# Fitting a minibinder to a DUF4303 protein

A loop cysteine, one of an adjacent pair, marks the site considered here on a DUF4303 domain-containing protein from Actinomycetes. Every structure is computed, and every binding outcome is inferred from those structures rather than measured.

Target sequence: MQPTESELADAVHRAARAALLDLFRVHPDHRFYYCTLVTSGEGYGPALSAWSAEALAAESERQGCAPLDLKWSYADSPFCCYGEAHLEPVRPLFEARGDLFDLPDDAADAEFELRPRAMETAVARLDAEGVFGTGADRHRVVATVEVPSEDGNDERTLRLNPPEAPTDWAVETGADVVRPAPTDAPSLF

Starting minibinder, 66 residues: MEKIEKIVELDEGIKEELKKYTNEELDEILREARELKSEGKISGLKFLEIFFGVMAAFYYNEAKKR

Each candidate makes its mutations in the template, the best binder so far.

## Leucine 45 to methionine, tyrosine 59 to leucine

In the binder's fourth helix, Leu45 rests on target Ala75 and Pro148, and Tyr59 on target Pro92 and Glu95. Do these mutations raise, lower or preserve predicted binding?

They raise it, and this candidate becomes the template. Both new residues keep the old partners, so a better nonpolar fit is plausible, though neither mutation can be credited alone.

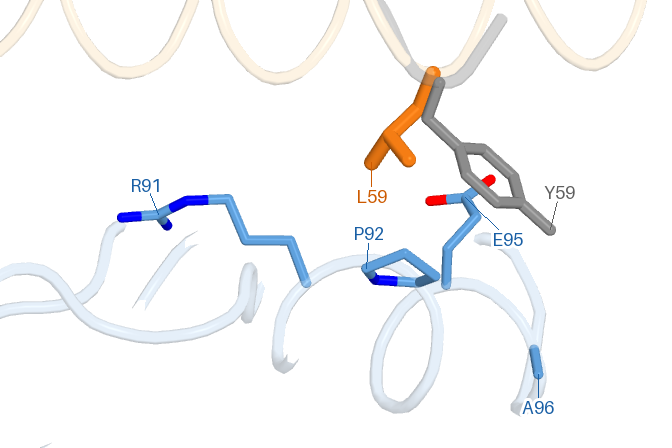
Tyrosine 59 (gray) to leucine (orange), with target Arg91, Pro92 and Glu95 in blue. Here and below, any dashes link polar atoms that lie close in one sampled model; the text counts only contacts that most of the models share.

## Lysine 15 to valine, phenylalanine 52 to tyrosine

Lys15, in the binder's second helix, hydrogen-bonds to target Tyr44. Phe52, in the fourth, nestles among target Val38, Thr39, Tyr44 and Ala47. Is the binder expected to become less sticky?

Yes, far less sticky in the prediction. Val15 has no lasting contact, while Tyr52 hydrogen-bonds to the backbone of target Val38 and trades Ala47 for Ser40. Burying a hydroxyl may cost more than that bond repays.

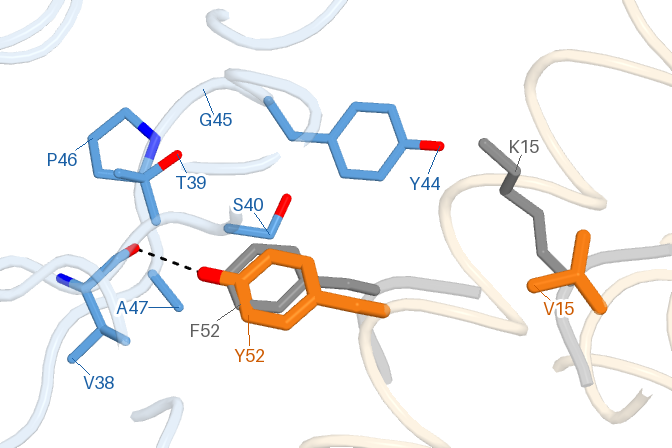
Phenylalanine 52 to tyrosine and lysine 15 to valine, with target Val38, Ser40 and Tyr44.

## Lysine 37 to arginine, methionine 45 to tyrosine

Lys37, in the binder's third helix, hydrogen-bonds to the target backbone at Ala75 and Ser77 and leans on Asp76. Binder Met45 touches target Ala75 and Pro148. Is predicted binding diminished?

Yes, greatly. Arg37 only grazes the loop, Tyr45 trades target Pro148 for Tyr74, and binder Arg34 loses its bond to target Cys80. Lysine's compact charged tip probably suits the loop's backbone oxygens better.

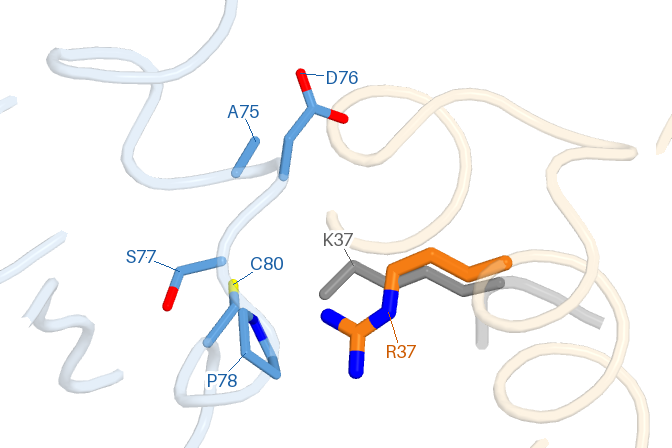
Lysine 37 to arginine, with target Ala75, Asp76 and Ser77.

## Phenylalanine 47 to tyrosine, phenylalanine 52 to tyrosine

Binder Phe47, in the fourth helix, covers target Cys81, while Phe52 occupies the patch around target Tyr44. What is your call: keep, cut or indifferent?

Cut; predicted binding worsens sharply. The binder can no longer be placed reliably. Each ring gains only a hydroxyl, suggesting that at least one site resists added polarity or length.

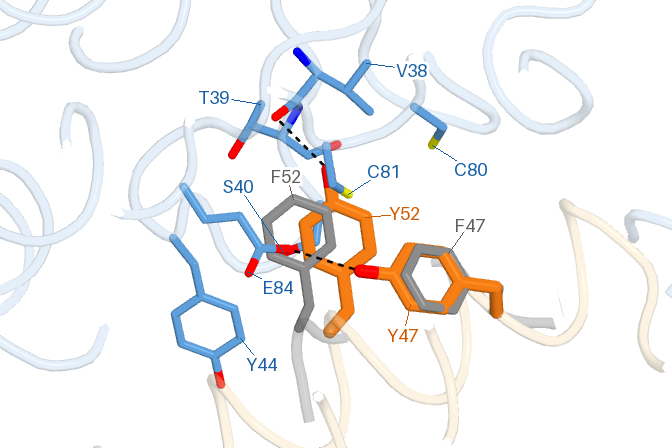
Phenylalanines 47 and 52 to tyrosine, with target Val38, Tyr44 and Cys81.

## Glutamate 39 to alanine, leucine 48 to arginine

Glu39, in the binder's third helix, has no stable target partner. Leu48, in the fourth, sits against target Tyr74, Ala75 and Cys80. Does predicted binding rise, fall or hold?

It falls steeply, and no dependable arrangement emerges. A charge forced into leucine's nonpolar seat is the likelier cause.

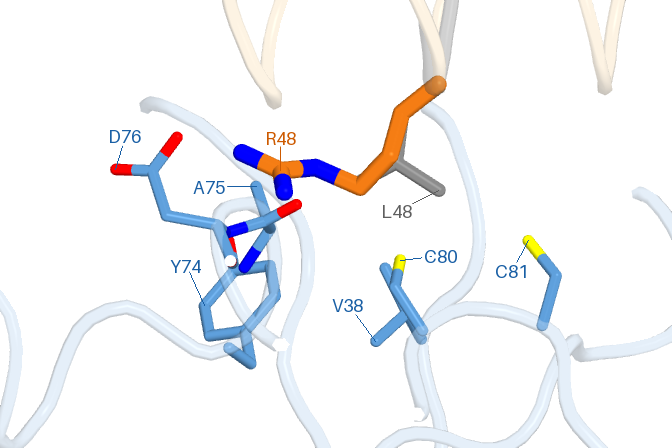
Leucine 48 to arginine, overlaid on the template's pose, with target Tyr74, Ala75 and Cys80.

## Lysine 15 to valine, methionine 55 to histidine

Binder Lys15 bonds to target Tyr44, and Met55, in the fourth helix, lies against target Arg91. Does the modelled binder become less sticky?

No, it is predicted to be stickier, and it becomes the template. His55 keeps target Arg91 and adds Glu84 and Glu88, while Val15 merely brushes target Tyr44 and binder Phe52 leaves target Val38. A polar ring plausibly suits the charged patch, although its effect is not isolated. Since Val15 is tolerated here, Tyr52 probably caused their earlier joint loss.

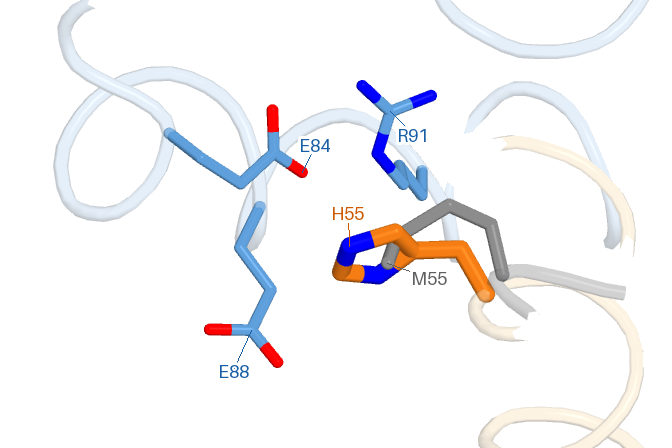
Methionine 55 to histidine, with target Glu84, Glu88 and Arg91.

## Arginine 34 to leucine, leucine 48 to phenylalanine

Arg34, in the binder's third helix, hydrogen-bonds to the backbone of target Cys80, a residue binder Leu48 also touches. Is predicted binding diminished?

Yes, severely. Leu34 cannot replace the bond. Phe48 adds target Val38 and Cys81, but binder Lys37, Met45 and His55 all lose some packing, so the larger ring may wedge the surfaces apart.

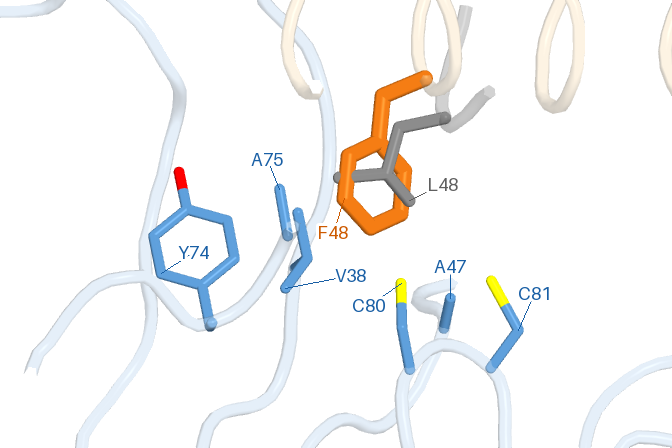
Leucine 48 to phenylalanine, with target Val38, Tyr74, Cys80 and Cys81.

## Glycine 44 to isoleucine, phenylalanine 51 to tryptophan

In the binder's fourth helix, the Gly44 backbone bonds to target Asp76, and Phe51 presses on target Ala47, Cys81 and Glu84. Keep, cut or indifferent?

Cut; computed binding is much worse, and the binder's position becomes uncertain. Both mutations add bulk, which may prevent the helix from approaching closely.

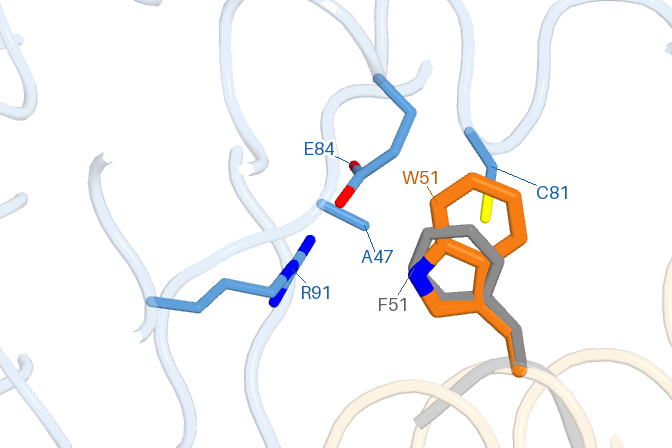
Phenylalanine 51 to tryptophan, overlaid on the template's pose, with target Ala47, Cys81 and Glu84.

## Leucine 48 to methionine, phenylalanine 58 to arginine

Binder Leu48 meets target Tyr74, Ala75 and Cys80, while Phe58, farther along the same helix, skims target Glu88. Do these mutations raise, lower or preserve predicted binding?

They lower it. Arg58 forms a salt bridge with target Glu88, Met48 exchanges target Tyr74 for Val38 and Cys81, and binder His55 loses target Glu84. The new charge pair may not offset the altered packing.

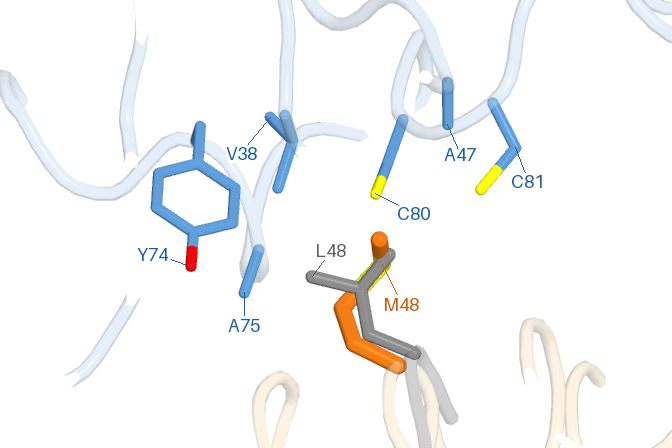
Leucine 48 to methionine, with target Val38, Tyr74 and Cys81.

## Leucine 48 to methionine, phenylalanine 51 to asparagine

Binder Leu48 and Phe51, a helical turn apart, cover target Cys80 and Cys81 respectively. Is the binder expected to lose stickiness?

Yes, the predicted loss is large, with no trustworthy placement. Met48 came with a milder loss before, which points toward small, polar Asn51 leaving the ring's space unfilled.

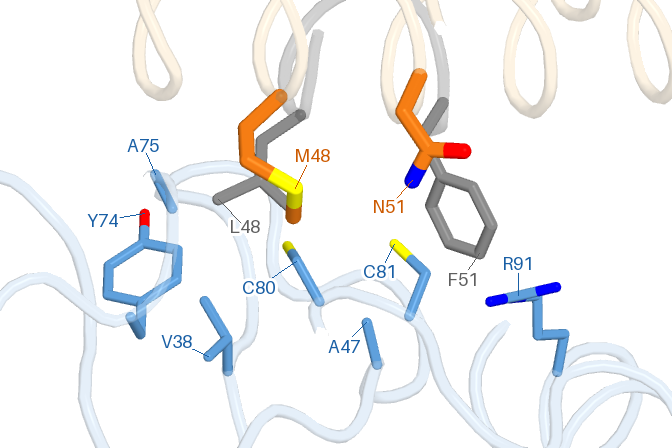
Leucine 48 to methionine and phenylalanine 51 to asparagine, with target Ala47, Cys80 and Cys81.

## Lysine 37 to tyrosine, leucine 59 to tyrosine

Binder Lys37 holds the target backbone at Ala75 and Ser77, and Leu59 lies across target Arg91, Pro92 and Glu95. Is modelled binding diminished?

Yes, heavily, and the complex is unresolved. The starting design accommodated Tyr59, so losing lysine's hydrogen bonds is the stronger suspect.

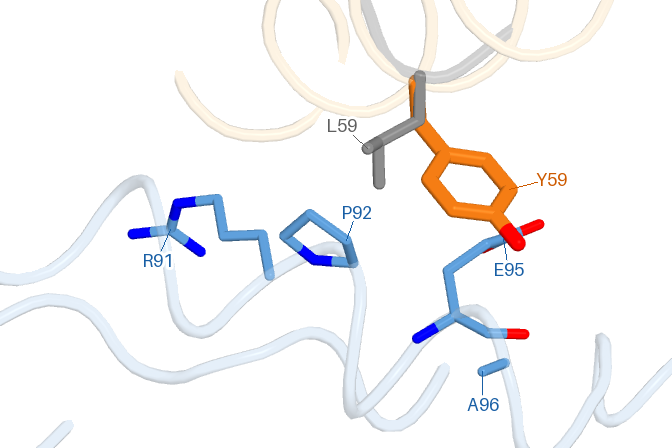
Leucine 59 to tyrosine, overlaid on the template's pose, with target Arg91, Pro92 and Glu95.

## Methionine 45 to glutamate, phenylalanine 58 to valine

Binder Met45 spans target Ala75 and Pro148, while Phe58 just reaches target Glu88. What is your call: keep, cut or indifferent?

Cut; predicted binding worsens. Glu45 scarcely meets target Ala75, Val58 makes no persistent contact, and binder His55 loses target Glu84. A carboxylate is probably a poor partner for alanine and proline.

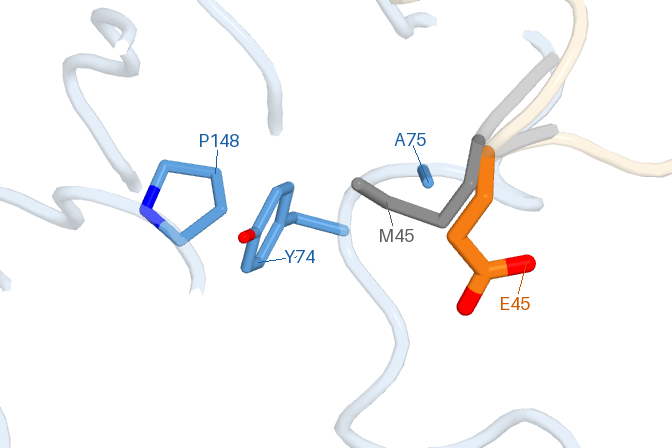
Methionine 45 to glutamate, with target Tyr74, Ala75 and Pro148.

## Lysine 37 to tryptophan, methionine 45 to serine

Binder Lys37 bonds to target Ala75 and Ser77, and Met45 rests on target Ala75 and Pro148. Does predicted binding rise, fall or hold?

It falls a long way. Trp37 bonds to target Ala75 and touches Cys80 but misses Ser77, while Ser45 hardly reaches the target. Binder Arg34, Phe47 and His55 also lose contacts, suggesting a disturbance across the interface.

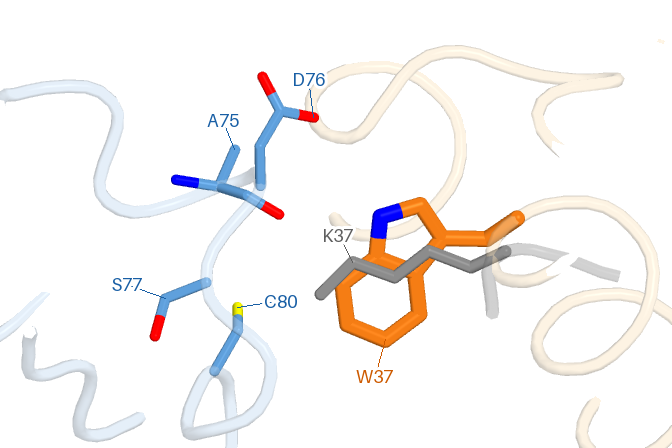
Lysine 37 to tryptophan, with target Ala75, Ser77 and Cys80.

## Phenylalanine 51 to glutamine, leucine 59 to methionine

Binder Phe51 contacts target Ala47, Cys81 and Glu84, and Leu59 meets the target helix around Pro92. Does the modelled binder become less sticky?

Yes, much less, and its predicted position is unreliable. Methionine retains leucine's nonpolar character, so replacing the ring with an amide probably matters more.

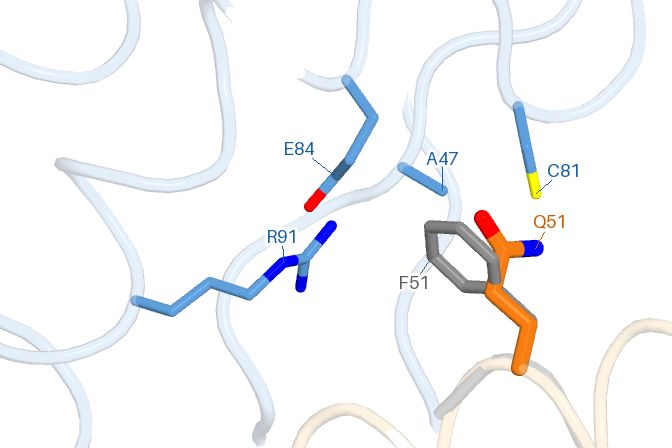
Phenylalanine 51 to glutamine, overlaid on the template's pose, with target Ala47, Cys81 and Glu84.

## Phenylalanine 51 to leucine, phenylalanine 58 to aspartate

Binder Phe51 sits against target Ala47, Cys81 and Glu84, while Phe58 grazes target Glu88. Is predicted binding diminished?

Yes, drastically, with no convincing complex. Nonpolar character alone may be insufficient at position 51, though Asp58 could also repel target Glu88.

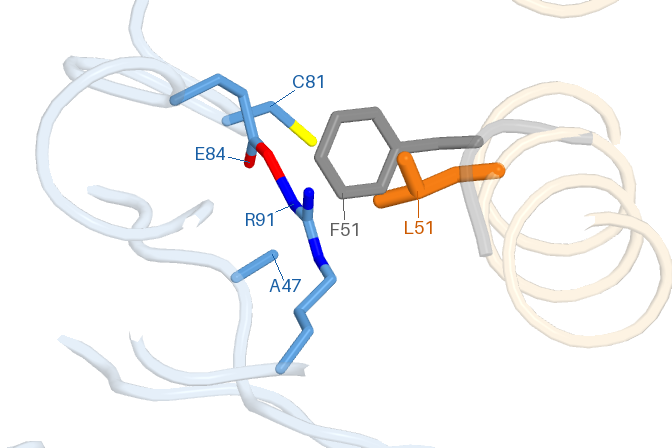
Phenylalanine 51 to leucine, with target Ala47, Cys81 and Glu84.

## Glycine 44 to methionine, phenylalanine 52 to isoleucine

Binder Gly44 bonds through its backbone to target Asp76, and Phe52 touches target Thr39, Tyr44 and Ala47. Keep, cut or indifferent?

Cut; expected binding is far poorer, and the docking is uncertain. Methionine may crowd the target loop, and branched isoleucine may substitute badly for a flat ring, but there are no reliable contacts to settle it.

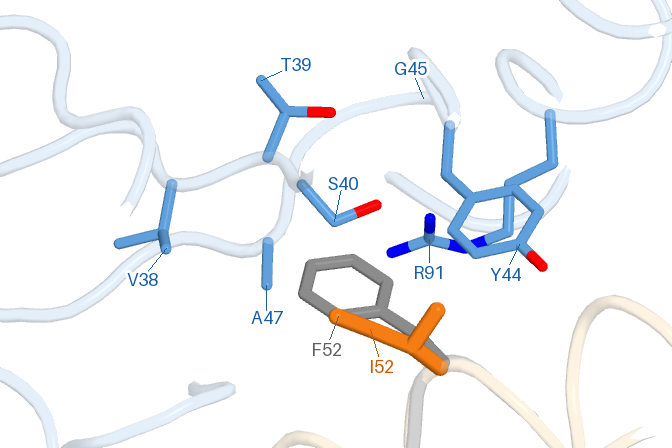
Phenylalanine 52 to isoleucine, overlaid on the template's pose, with target Thr39, Tyr44 and Ala47.

## Leucine 48 to valine, phenylalanine 52 to histidine

Binder Leu48 touches target Tyr74, Ala75 and Cys80, and Phe52 touches target Thr39, Tyr44 and Ala47. Do these mutations raise, lower or preserve predicted binding?

They lower it. Val48 retains only target Ala75, His52 only target Tyr44, and binder Gly44 loses its bond to target Asp76. The smaller side chains seem to underfill the interface.

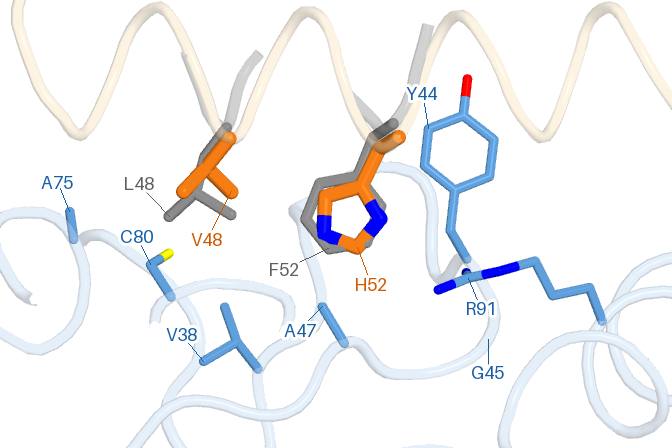
Phenylalanine 52 to histidine and leucine 48 to valine, with target Tyr44, Ala47 and Ala75.

## Phenylalanine 47 to leucine, leucine 48 to threonine

Binder Phe47 covers target Cys81, and Leu48 covers target Tyr74, Ala75 and Cys80. Is the binder expected to become less sticky?

Yes, far less, and the prediction finds no secure placement. Shrinking both residues while adding a hydroxyl probably leaves the cysteine pair poorly covered.

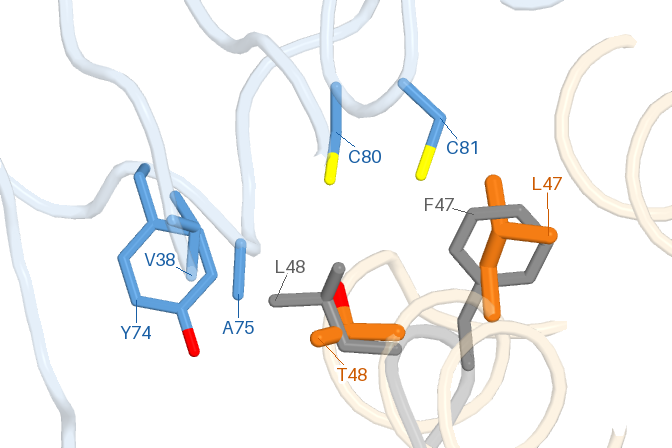
Leucine 48 to threonine and phenylalanine 47 to leucine, with target Tyr74, Cys80 and Cys81.

## The resulting design

The best design carries lysine 15 to valine, leucine 45 to methionine, methionine 55 to histidine and tyrosine 59 to leucine. Its interface is confidently modelled, and its predicted binding is far better than the starting design's.

Final sequence: MEKIEKIVELDEGIVEELKKYTNEELDEILREARELKSEGKISGMKFLEIFFGVHAAFLYNEAKKR

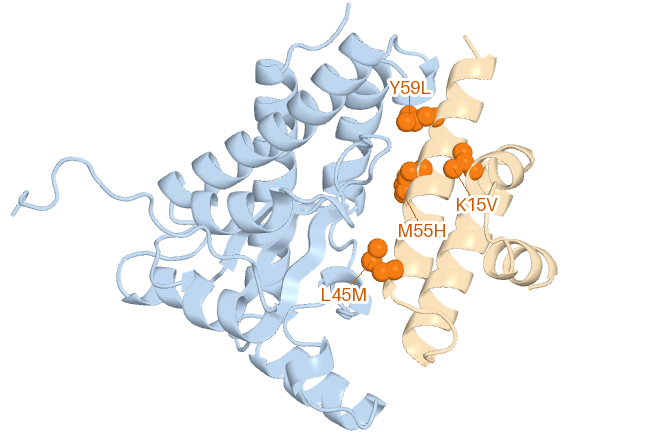
The whole final complex, with the target pale blue, the binder pale orange and the mutated side chains as orange spheres.

## What this target wants

The predictions favor a closely fitted nonpolar core on the binder's fourth helix: Phe47, Leu48 and Phe51 over the target's cysteine pair, and Phe52 against target Tyr44 and Ala47. Binder Arg34 and Lys37 supply hydrogen bonds to the target loop's backbone, and binder Gly44 bonds to target Asp76.

Around that core, they favor flexible, nonpolar methionine at binder position 45, histidine at 55 facing the target's charged helix, and leucine at 59 against target Pro92.

They disfavor resizing the core residues or making them polar, adding bulk at binder position 44, replacing Arg34 or Lys37, and putting tyrosine, glutamate or serine at 45. Because the mutations come in pairs, each single-position preference remains an inference.